# Fitting a minibinder to FeoA

A surface that mixes small hydrophobic groups, exposed backbone and positive charge poses a chemical problem: a binder must cover the nonpolar parts while replacing the hydrogen bonds that polar groups make with water. Such a site lies on subunit A of the ferrous iron transporter FeoAB from Gammaproteobacteria. All structures and binding outcomes here are computed, and none comes from an assay.

Target sequence: MTSQPLNSIPVGHKVRLNAIQGGRQLTRRLLALGISLGSEFEVINHRDHGVVVAREQNRVALGSGIASKLSVELLD

Starting minibinder: DMQRIFRAIFKYLRKEYGEEVYLVADDEYPYPIGVEIKGKILFSKRFEVKDGILYFAFYNEKNEEVLKLEIKLN

Predicted complex (target, then binder):
Amino acid sequence: MTSQPLNSIPVGHKVRLNAIQGGRQLTRRLLALGISLGSEFEVINHRDHGVVVAREQNRVALGSGIASKLSVELLD
Amino acid sequence: DMQRIFRAIFKYLRKEYGEEVYLVADDEYPYPIGVEIKGKILFSKRFEVKDGILYFAFYNEKNEEVLKLEIKLN
Repeated sequence: MTSQPLNSIPVGHKVRLNAIQGGRQLTRRLLALGISLGSEFEVINHRDHGVVVAREQNRVALGSGIASKLSVELLD
Repeated sequence: DMQRIFRAIFKYLRKEYGEEVYLVADDEYPYPIGVEIKGKILFSKRFEVKDGILYFAFYNEKNEEVLKLEIKLN
């Protein structure tokens, strides 16, 4: 039941988004990509400067600055 | 809406370029539309929707136009 930054989640795990530590512009940018509070998605890759997630039919590469602002809860 | 636009872009690009296509959100690229195709970051500074067709162009990191697209929105 512990929230942690998205960039700390290992590949292959599903998470739920609990909080966005950014303003309305970031929140709207993520919503356009299918990512909002309560969204569930899977971490499918880590890169030097970011995290790749799978949400529905989309694959989204999130920069490390954005990923660190996403507080998620492990589901598996 | 923007979610429909991004889904249409992603679907089109995956069909054209295969599995190494990602939508991109990164503070270093504060553009409305960002994608990665086979490791190359492309972005669009603006887009237009007219008569159900999305018009936009992709620019590379050198700010050169590399792709111009018209995608029918369903």

The binder's first strand pairs with the target backbone at Arg59, Ala61 and Gly63, and its first helix rests against target Ala32 and Leu33. Each candidate mutates the template, the best design so far, which is initially the starting minibinder. Headings name binder residues.

## Glutamine 3 to leucine, valine 24 to alanine, glutamate 36 to leucine

Gln3 packs against target Ala32, Val24 grazes target Arg29 and Ala61, and Glu36 forms a salt bridge with target Arg47. Should we expect these mutations to leave binding intact, or change it?

Prediction: Change it, much for the worse. No reliable pose emerges. Leucine cannot pair with arginine's charge, which may contribute.

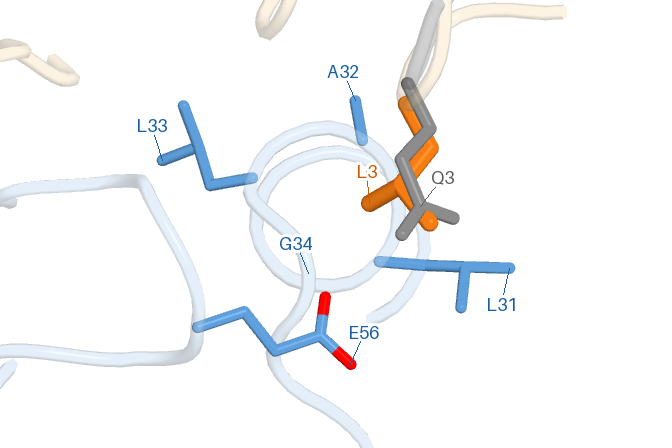
Glutamine 3 to leucine, overlaid on the template's pose near target Leu31 to Gly34, with the old side chain gray, the new orange and target residues blue. In every panel, a dashed line is a polar contact in that particular model; the description keeps to bonds found in a majority of the models.

## Phenylalanine 6 to serine, tyrosine 31 to histidine

Phe6 covers target Ala32 and Leu33, while Tyr31 brushes target Arg29. How does this pair look for binding?

Prediction: Poor; binding deteriorates. Ser6 hydrogen-bonds to the target's Ala32 backbone, and His31 still brushes the arginine. Either mutation could be responsible.

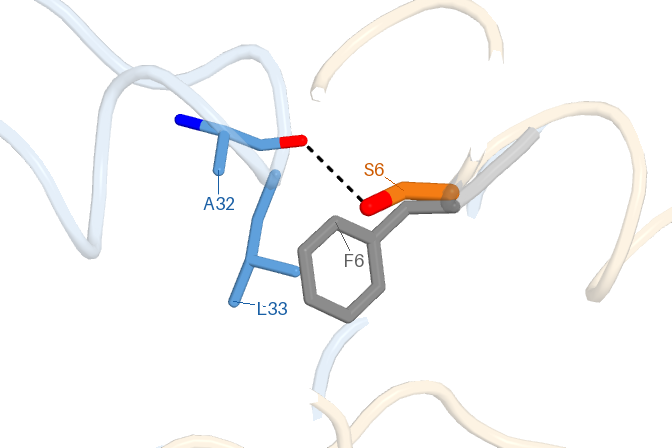
Phenylalanine 6 to serine beside target Ala32 and Leu33.

## Arginine 7 to serine, tyrosine 22 to phenylalanine, tyrosine 31 to histidine

Arg7 skims target Glu56 and Asn58, Tyr22 packs against target Val52 and Arg59, and Tyr31 brushes target Arg29. What happens to complex formation?

Prediction: It is disfavoured. Phe22 keeps its packing and Ser7 skims only Asn58. Elsewhere, binder Phe6 loses target Leu33, Leu23 loses target Asn58, and Tyr29 loses its backbone hydrogen bond to target Arg29, suggesting a broadly loosened fit.

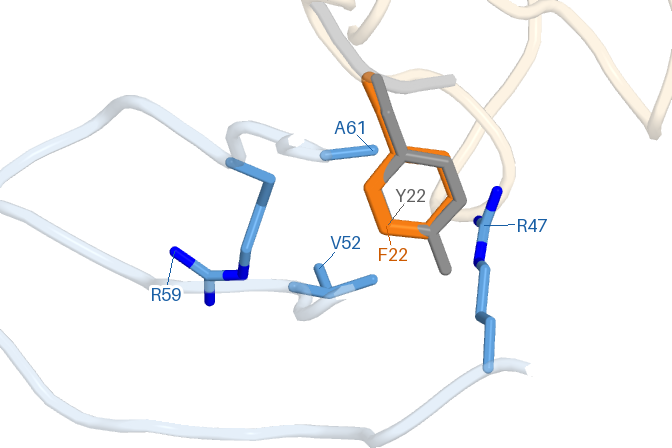
Tyrosine 22 to phenylalanine among target Arg47, Val52, Arg59 and Ala61.

## Phenylalanine 6 to serine, tyrosine 22 to phenylalanine, tyrosine 31 to histidine

The original rings meet target Ala32 and Leu33, Val52 and Arg59, and, lightly, Arg29, respectively. Does binding stay intact, or change?

Prediction: It changes for the worse. Ser6 again bonds to the target backbone, and the other contacts persist. Every candidate with His31 has fallen behind, making it a suspect, though never an isolated one.

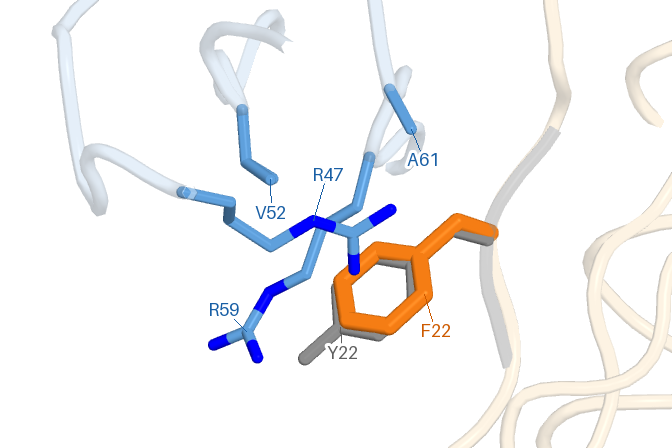
Tyrosine 22 to phenylalanine beside target Val52 and Arg59.

## Aspartate 26 to serine, tyrosine 31 to arginine, glutamate 36 to alanine

Asp26 packs against target Gly63, and its backbone bonds to target Arg29, which Tyr31 brushes. Glu36 pairs with target Arg47. How does this look for binding?

Prediction: Very poor; binding deteriorates sharply. Ser26 and Arg31 both make backbone hydrogen bonds to Arg29, but the Gly63 packing and salt bridge disappear. Removing acids and adding a base probably suits this positive surface badly.

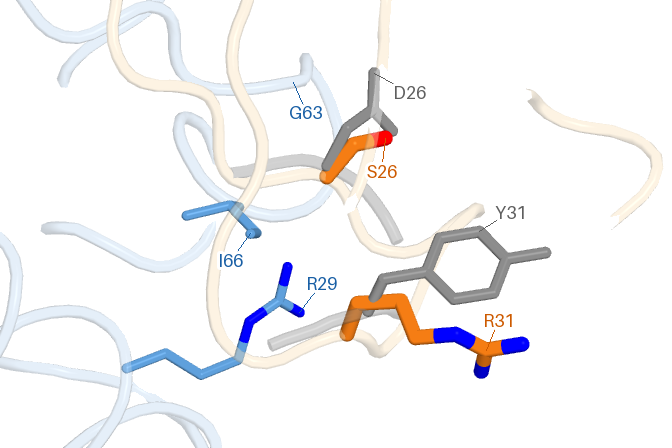
Aspartate 26 to serine and tyrosine 31 to arginine near target Arg29, Gly63 and Ile66.

## Phenylalanine 6 to alanine, tyrosine 22 to phenylalanine, phenylalanine 43 to tyrosine

Phe6 covers target Ala32 and Leu33, Tyr22 meets target Val52 and Arg59, and Phe43 has no steady target contact. How is complex formation affected?

Prediction: It is strongly disfavoured. Phe22 packs as before and Tyr43 stays off the interface. Ala6 scarcely reaches its partners, plausibly costly because it offers neither a ring's coverage nor serine's hydroxyl.

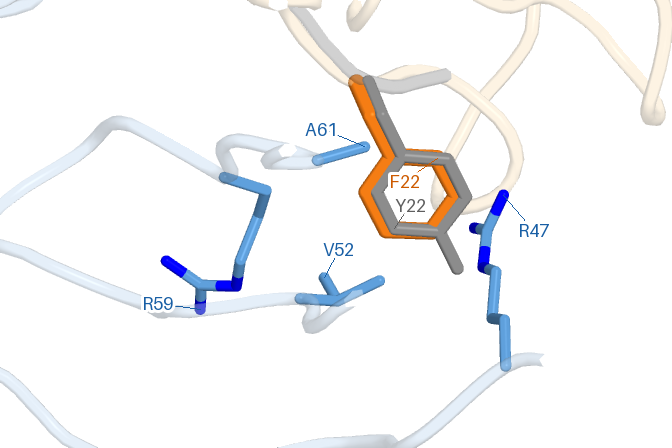
Tyrosine 22 to phenylalanine with target Val52, Arg59 and Ala61.

## Arginine 14 to alanine, tyrosine 22 to leucine, tyrosine 31 to lysine

Arg14 grazes target Arg59, Tyr22 packs against that arginine and target Val52, and Tyr31 brushes target Arg29. Should we expect binding to hold, or change?

Prediction: To change, much for the worse. Ala14 loses contact, though Leu22 adds target Ala61 and the backbones of binder Gly18 and Val21 bond to Arg59. Lys31 puts positive charge beside Arg29, and that repulsion or the missing ring at 22 may outweigh the gains.

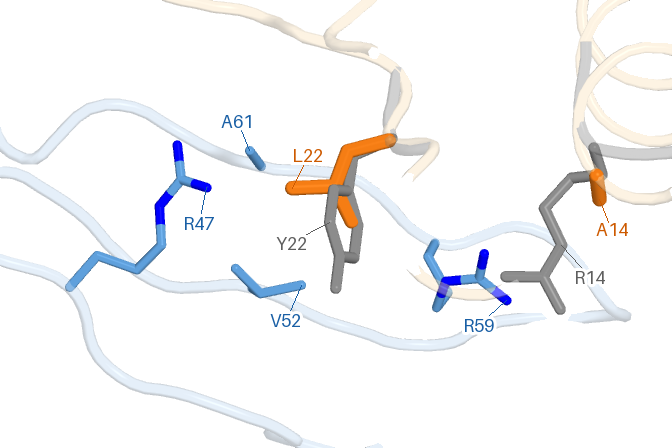
Tyrosine 22 to leucine and arginine 14 to alanine near target Val52, Arg59 and Ala61.

## Leucine 23 to phenylalanine, aspartate 26 to asparagine, tyrosine 31 to asparagine

Leu23, on the paired strand, packs against target Leu33, Asn58 and Val60. Asp26 meets target Gly63 and Arg29, and Tyr31 brushes the latter. How does this look for binding?

Prediction: Very poor; binding deteriorates greatly. Strand pairing survives, but Phe23 loses Asn58, Asn26 loses Gly63, Asn31 disengages, and binder Met2 leaves target Ala32. The ring may fit leucine's space poorly.

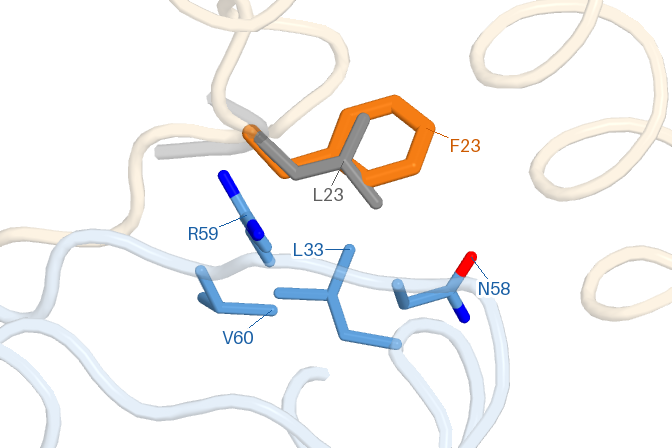
Leucine 23 to phenylalanine among target Leu33, Asn58, Arg59 and Val60.

## Glutamine 3 to valine, tyrosine 22 to tryptophan

Gln3 rests on target Ala32, and Tyr22 on target Val52 and Arg59. What do you expect for complex formation?

Prediction: It is strongly disfavoured, with no trustworthy pose. Tryptophan may be too bulky, or the β-branched valine may unsettle the helix.

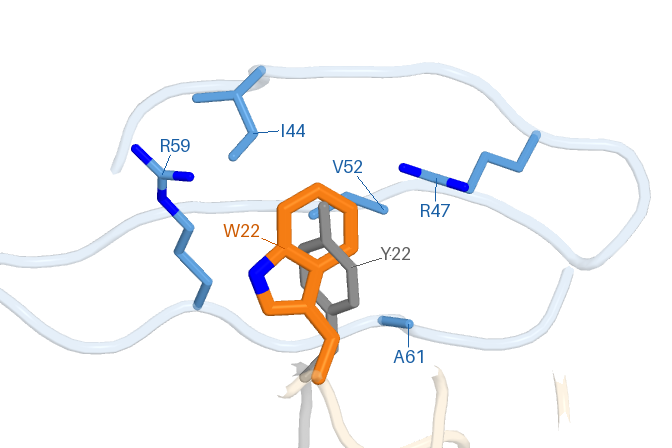
Tyrosine 22 to tryptophan near target Ile44, Arg47, Val52, Arg59 and Ala61.

## Tyrosine 17 to phenylalanine, phenylalanine 58 to leucine

Neither Tyr17, in the first helix, nor Phe58, in the fifth strand, steadily touches the target. Will binding stay intact, or change?

Prediction: It changes for the better, and this candidate becomes the template. Neither replacement reaches the target, so contacts do not explain the gain; better packing within the binder is one possibility.

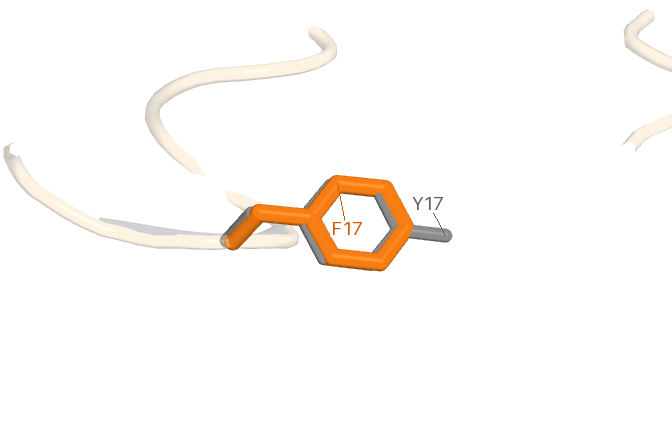
Tyrosine 17 to phenylalanine, with no target residue close enough to draw.

## Glutamine 3 to leucine, arginine 14 to aspartate

In the new template, Gln3 packs against target Ala32 and bonds to the target's Leu31 backbone. Arg14 sits near the like-charged target Arg59. How does this pair look for binding?

Prediction: Poor; binding deteriorates. Asp14 forms a salt bridge with Arg59, and binder Val21 gains a backbone bond to it, but Leu3 only skims target Leu31 to Gly34. Losing glutamine's contacts, or placing aspartate in a helix, may cost more than the bridge earns.

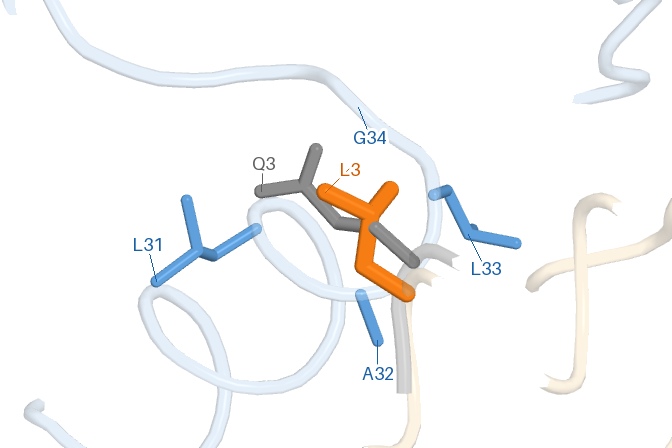
Glutamine 3 to leucine beside target Leu31, Ala32, Leu33 and Gly34.

## Phenylalanine 6 to threonine, leucine 23 to phenylalanine, aspartate 27 to glutamate

Phe6 covers target Ala32 and Leu33, Leu23 meets target Leu33, Asn58 and Val60, and Asp27 pairs with target Lys69. What happens to complex formation?

Prediction: It is strongly disfavoured. Thr6 bonds to the Ala32 backbone, and Glu27 keeps the salt bridge while reaching target Gly65. Phe23 again loses Asn58, strengthening the suspicion that it fits poorly.

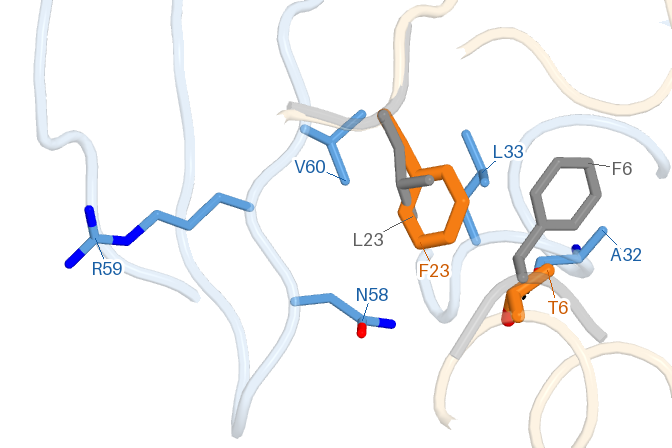
Leucine 23 to phenylalanine and phenylalanine 6 to threonine near target Ala32, Leu33, Asn58 and Val60.

## Methionine 2 to isoleucine, phenylalanine 6 to tyrosine, leucine 23 to valine

Met2 and Phe6 share target Ala32. Phe6 and Leu23 share target Leu33, with Leu23 also reaching Asn58 and Val60. Should we expect binding to hold, or change?

Prediction: To change, much for the worse, with no dependable pose. Valine may be too short, although all the mutations affect the same hydrophobic patch.

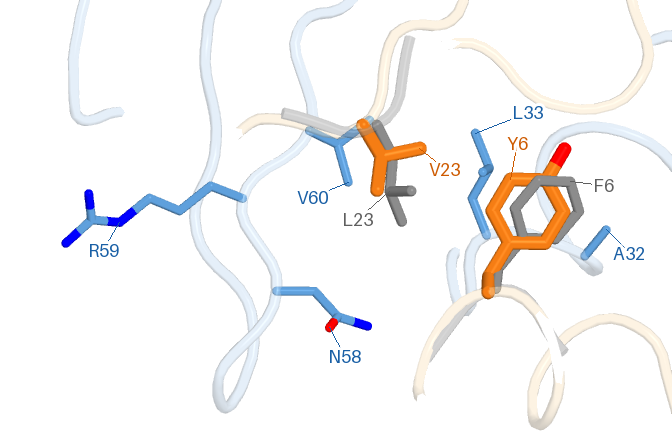
Leucine 23 to valine and phenylalanine 6 to tyrosine near target Ala32, Leu33 and Val60.

## Phenylalanine 6 to tyrosine, phenylalanine 10 to tyrosine, leucine 23 to isoleucine

Phe6 covers target Ala32 and Leu33, Phe10 lies along target Gln57, Asn58 and Arg59, and Leu23 meets target Leu33, Asn58 and Val60. How does this look for binding?

Prediction: Very poor; binding deteriorates sharply. Both tyrosines keep their contacts, whereas Ile23 retains only its backbone bonds. Leucine's shape, beyond its hydrophobicity, seems to matter.

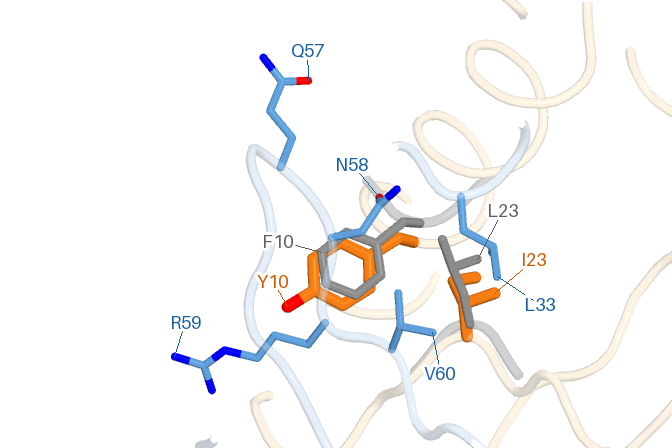
Leucine 23 to isoleucine and phenylalanine 10 to tyrosine near target Leu33 and Gln57 to Val60.

## Isoleucine 5 to valine, phenylalanine 6 to serine, glycine 34 to valine

Binder Ile5 and Gly34 make no steady target contact, while Phe6 covers target Ala32 and Leu33. How is complex formation affected?

Prediction: It is favoured, and this candidate becomes the template. Ser6 bonds to the Ala32 backbone and packs against Leu33, Val34 grazes target Arg29, and Val5 stays clear. Binder Asp27 loses its salt bridge with target Lys69. Valine may steady the second strand better than glycine. Ser6 appeared earlier in weaker candidates, so its value probably depends on context, and no single mutation earns the credit.

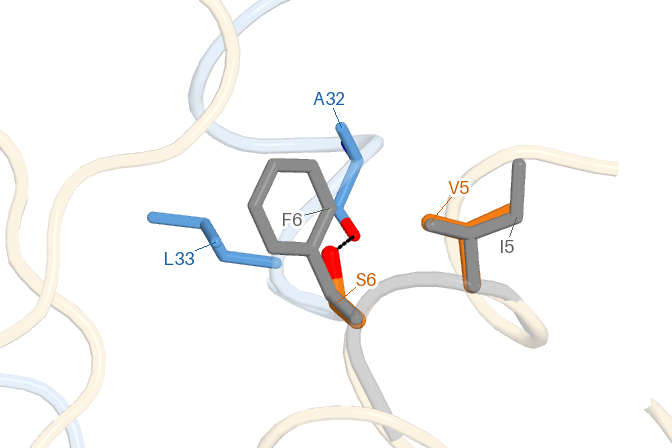
Phenylalanine 6 to serine and isoleucine 5 to valine near target Ala32 and Leu33.

## Tyrosine 22 to phenylalanine, phenylalanine 56 to leucine

Tyr22 packs against target Val52 and Arg59, and binder Phe56 lies off the interface. Do these mutations leave binding intact, or change it?

Prediction: They leave it essentially intact, and the template stays. Phe22 keeps the packing and Leu56 makes no steady contact, suggesting that the hydroxyl is dispensable.

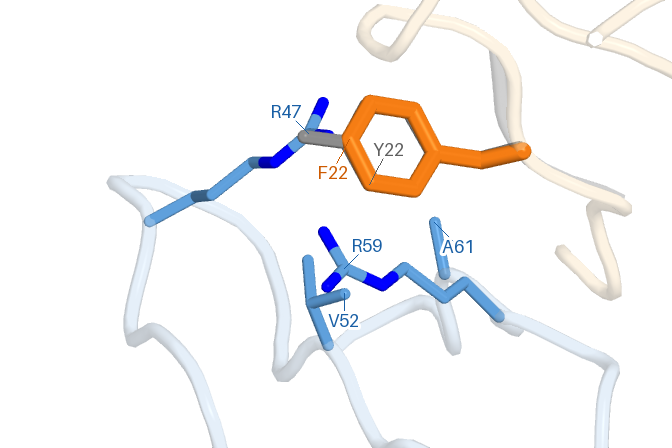
Tyrosine 22 to phenylalanine near target Arg47, Val52 and Arg59.

## Glutamate 19 to aspartate, tyrosine 22 to phenylalanine

Glu19, in a loop, grazes target Arg59, while Tyr22 packs against it and target Val52. How does this pair look for binding?

Prediction: Unremarkable, with binding about unchanged and the template retained. The shorter Asp19 loses a contact that was probably marginal, and Phe22 again stands in for tyrosine.

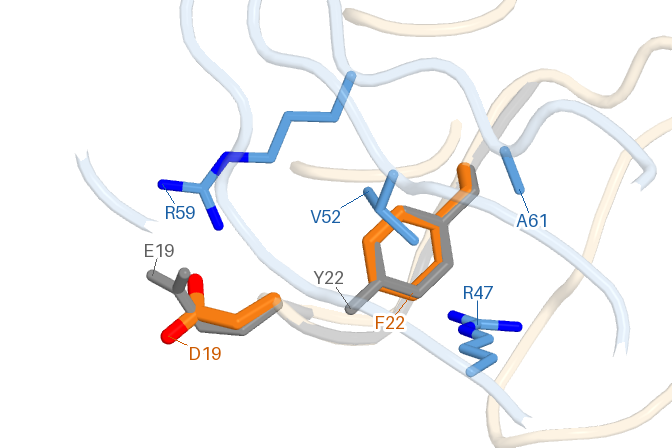
Tyrosine 22 to phenylalanine and glutamate 19 to aspartate near target Val52 and Arg59.

## Glutamine 3 to threonine, alanine 25 to glutamine

Gln3 now packs against target Leu31, Ala32 and Gly34, and Ala25 pairs through its backbone with target Ala61 and Gly63. What do you expect for complex formation?

Prediction: It is disfavoured. Thr3 bonds to the Leu31 backbone but loses the packing. Gln25 keeps the pairing, packs against target Arg29 and Ile66, and hydrogen-bonds to Arg29, while binder Asp26 loses its bond to that arginine. The new contacts may merely displace useful ones.

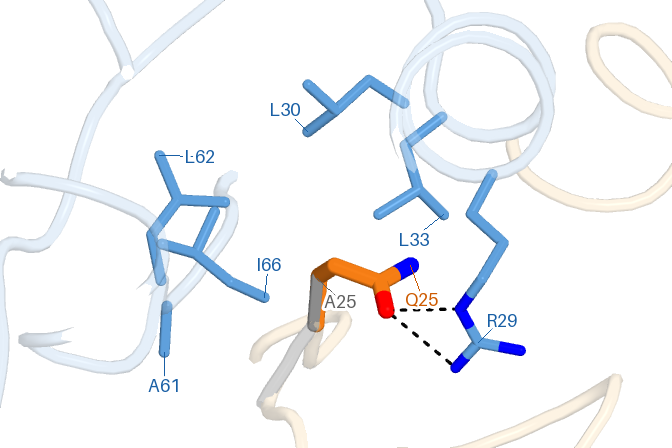
Alanine 25 to glutamine among target Arg29, Leu33, Ala61 and Ile66.

## What the target wants from a binder

The best design carries tyrosine 17 to phenylalanine, phenylalanine 58 to leucine, isoleucine 5 to valine, phenylalanine 6 to serine and glycine 34 to valine. Its interface is confidently modelled, and it is predicted to bind far better than the start.

Final sequence: DMQRVSRAIFKYLRKEFGEEVYLVADDEYPYPIVVEIKGKILFSKRFEVKDGILYFALYNEKNEEVLKLEIKLN

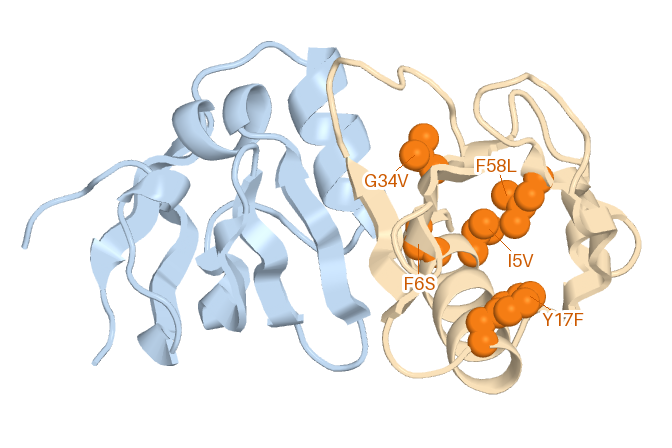
The final complex, with the target pale blue, the binder pale orange and side chains that differ from the start as orange spheres.

The predictions favour a strand that pairs with target Arg59, Ala61 and Gly63 through binder Leu23 and Ala25, with leucine's side chain against target Leu33, Asn58 and Val60. They favour tyrosine or phenylalanine at binder position 22, over target Val52 and Arg59. On the helix, they retain Met2 and Gln3 by target Ala32 and Phe10 along target Gln57 to Arg59, while position 6 accepts phenylalanine or, in a suitable context, serine.

Among polar contacts, they keep binder Glu36 paired with target Arg47 and the backbones of binder Asp26 and Tyr29 bonded to target Arg29. The salt bridge to target Lys69 appears expendable.

They discourage replacing binder Gln3, Leu23, Tyr31 or Glu36, and adding positive charge near target Arg29, though each warning rests on combined mutations. Extra contacts alone do not ensure better predicted binding, and residues away from the interface also deserve attention.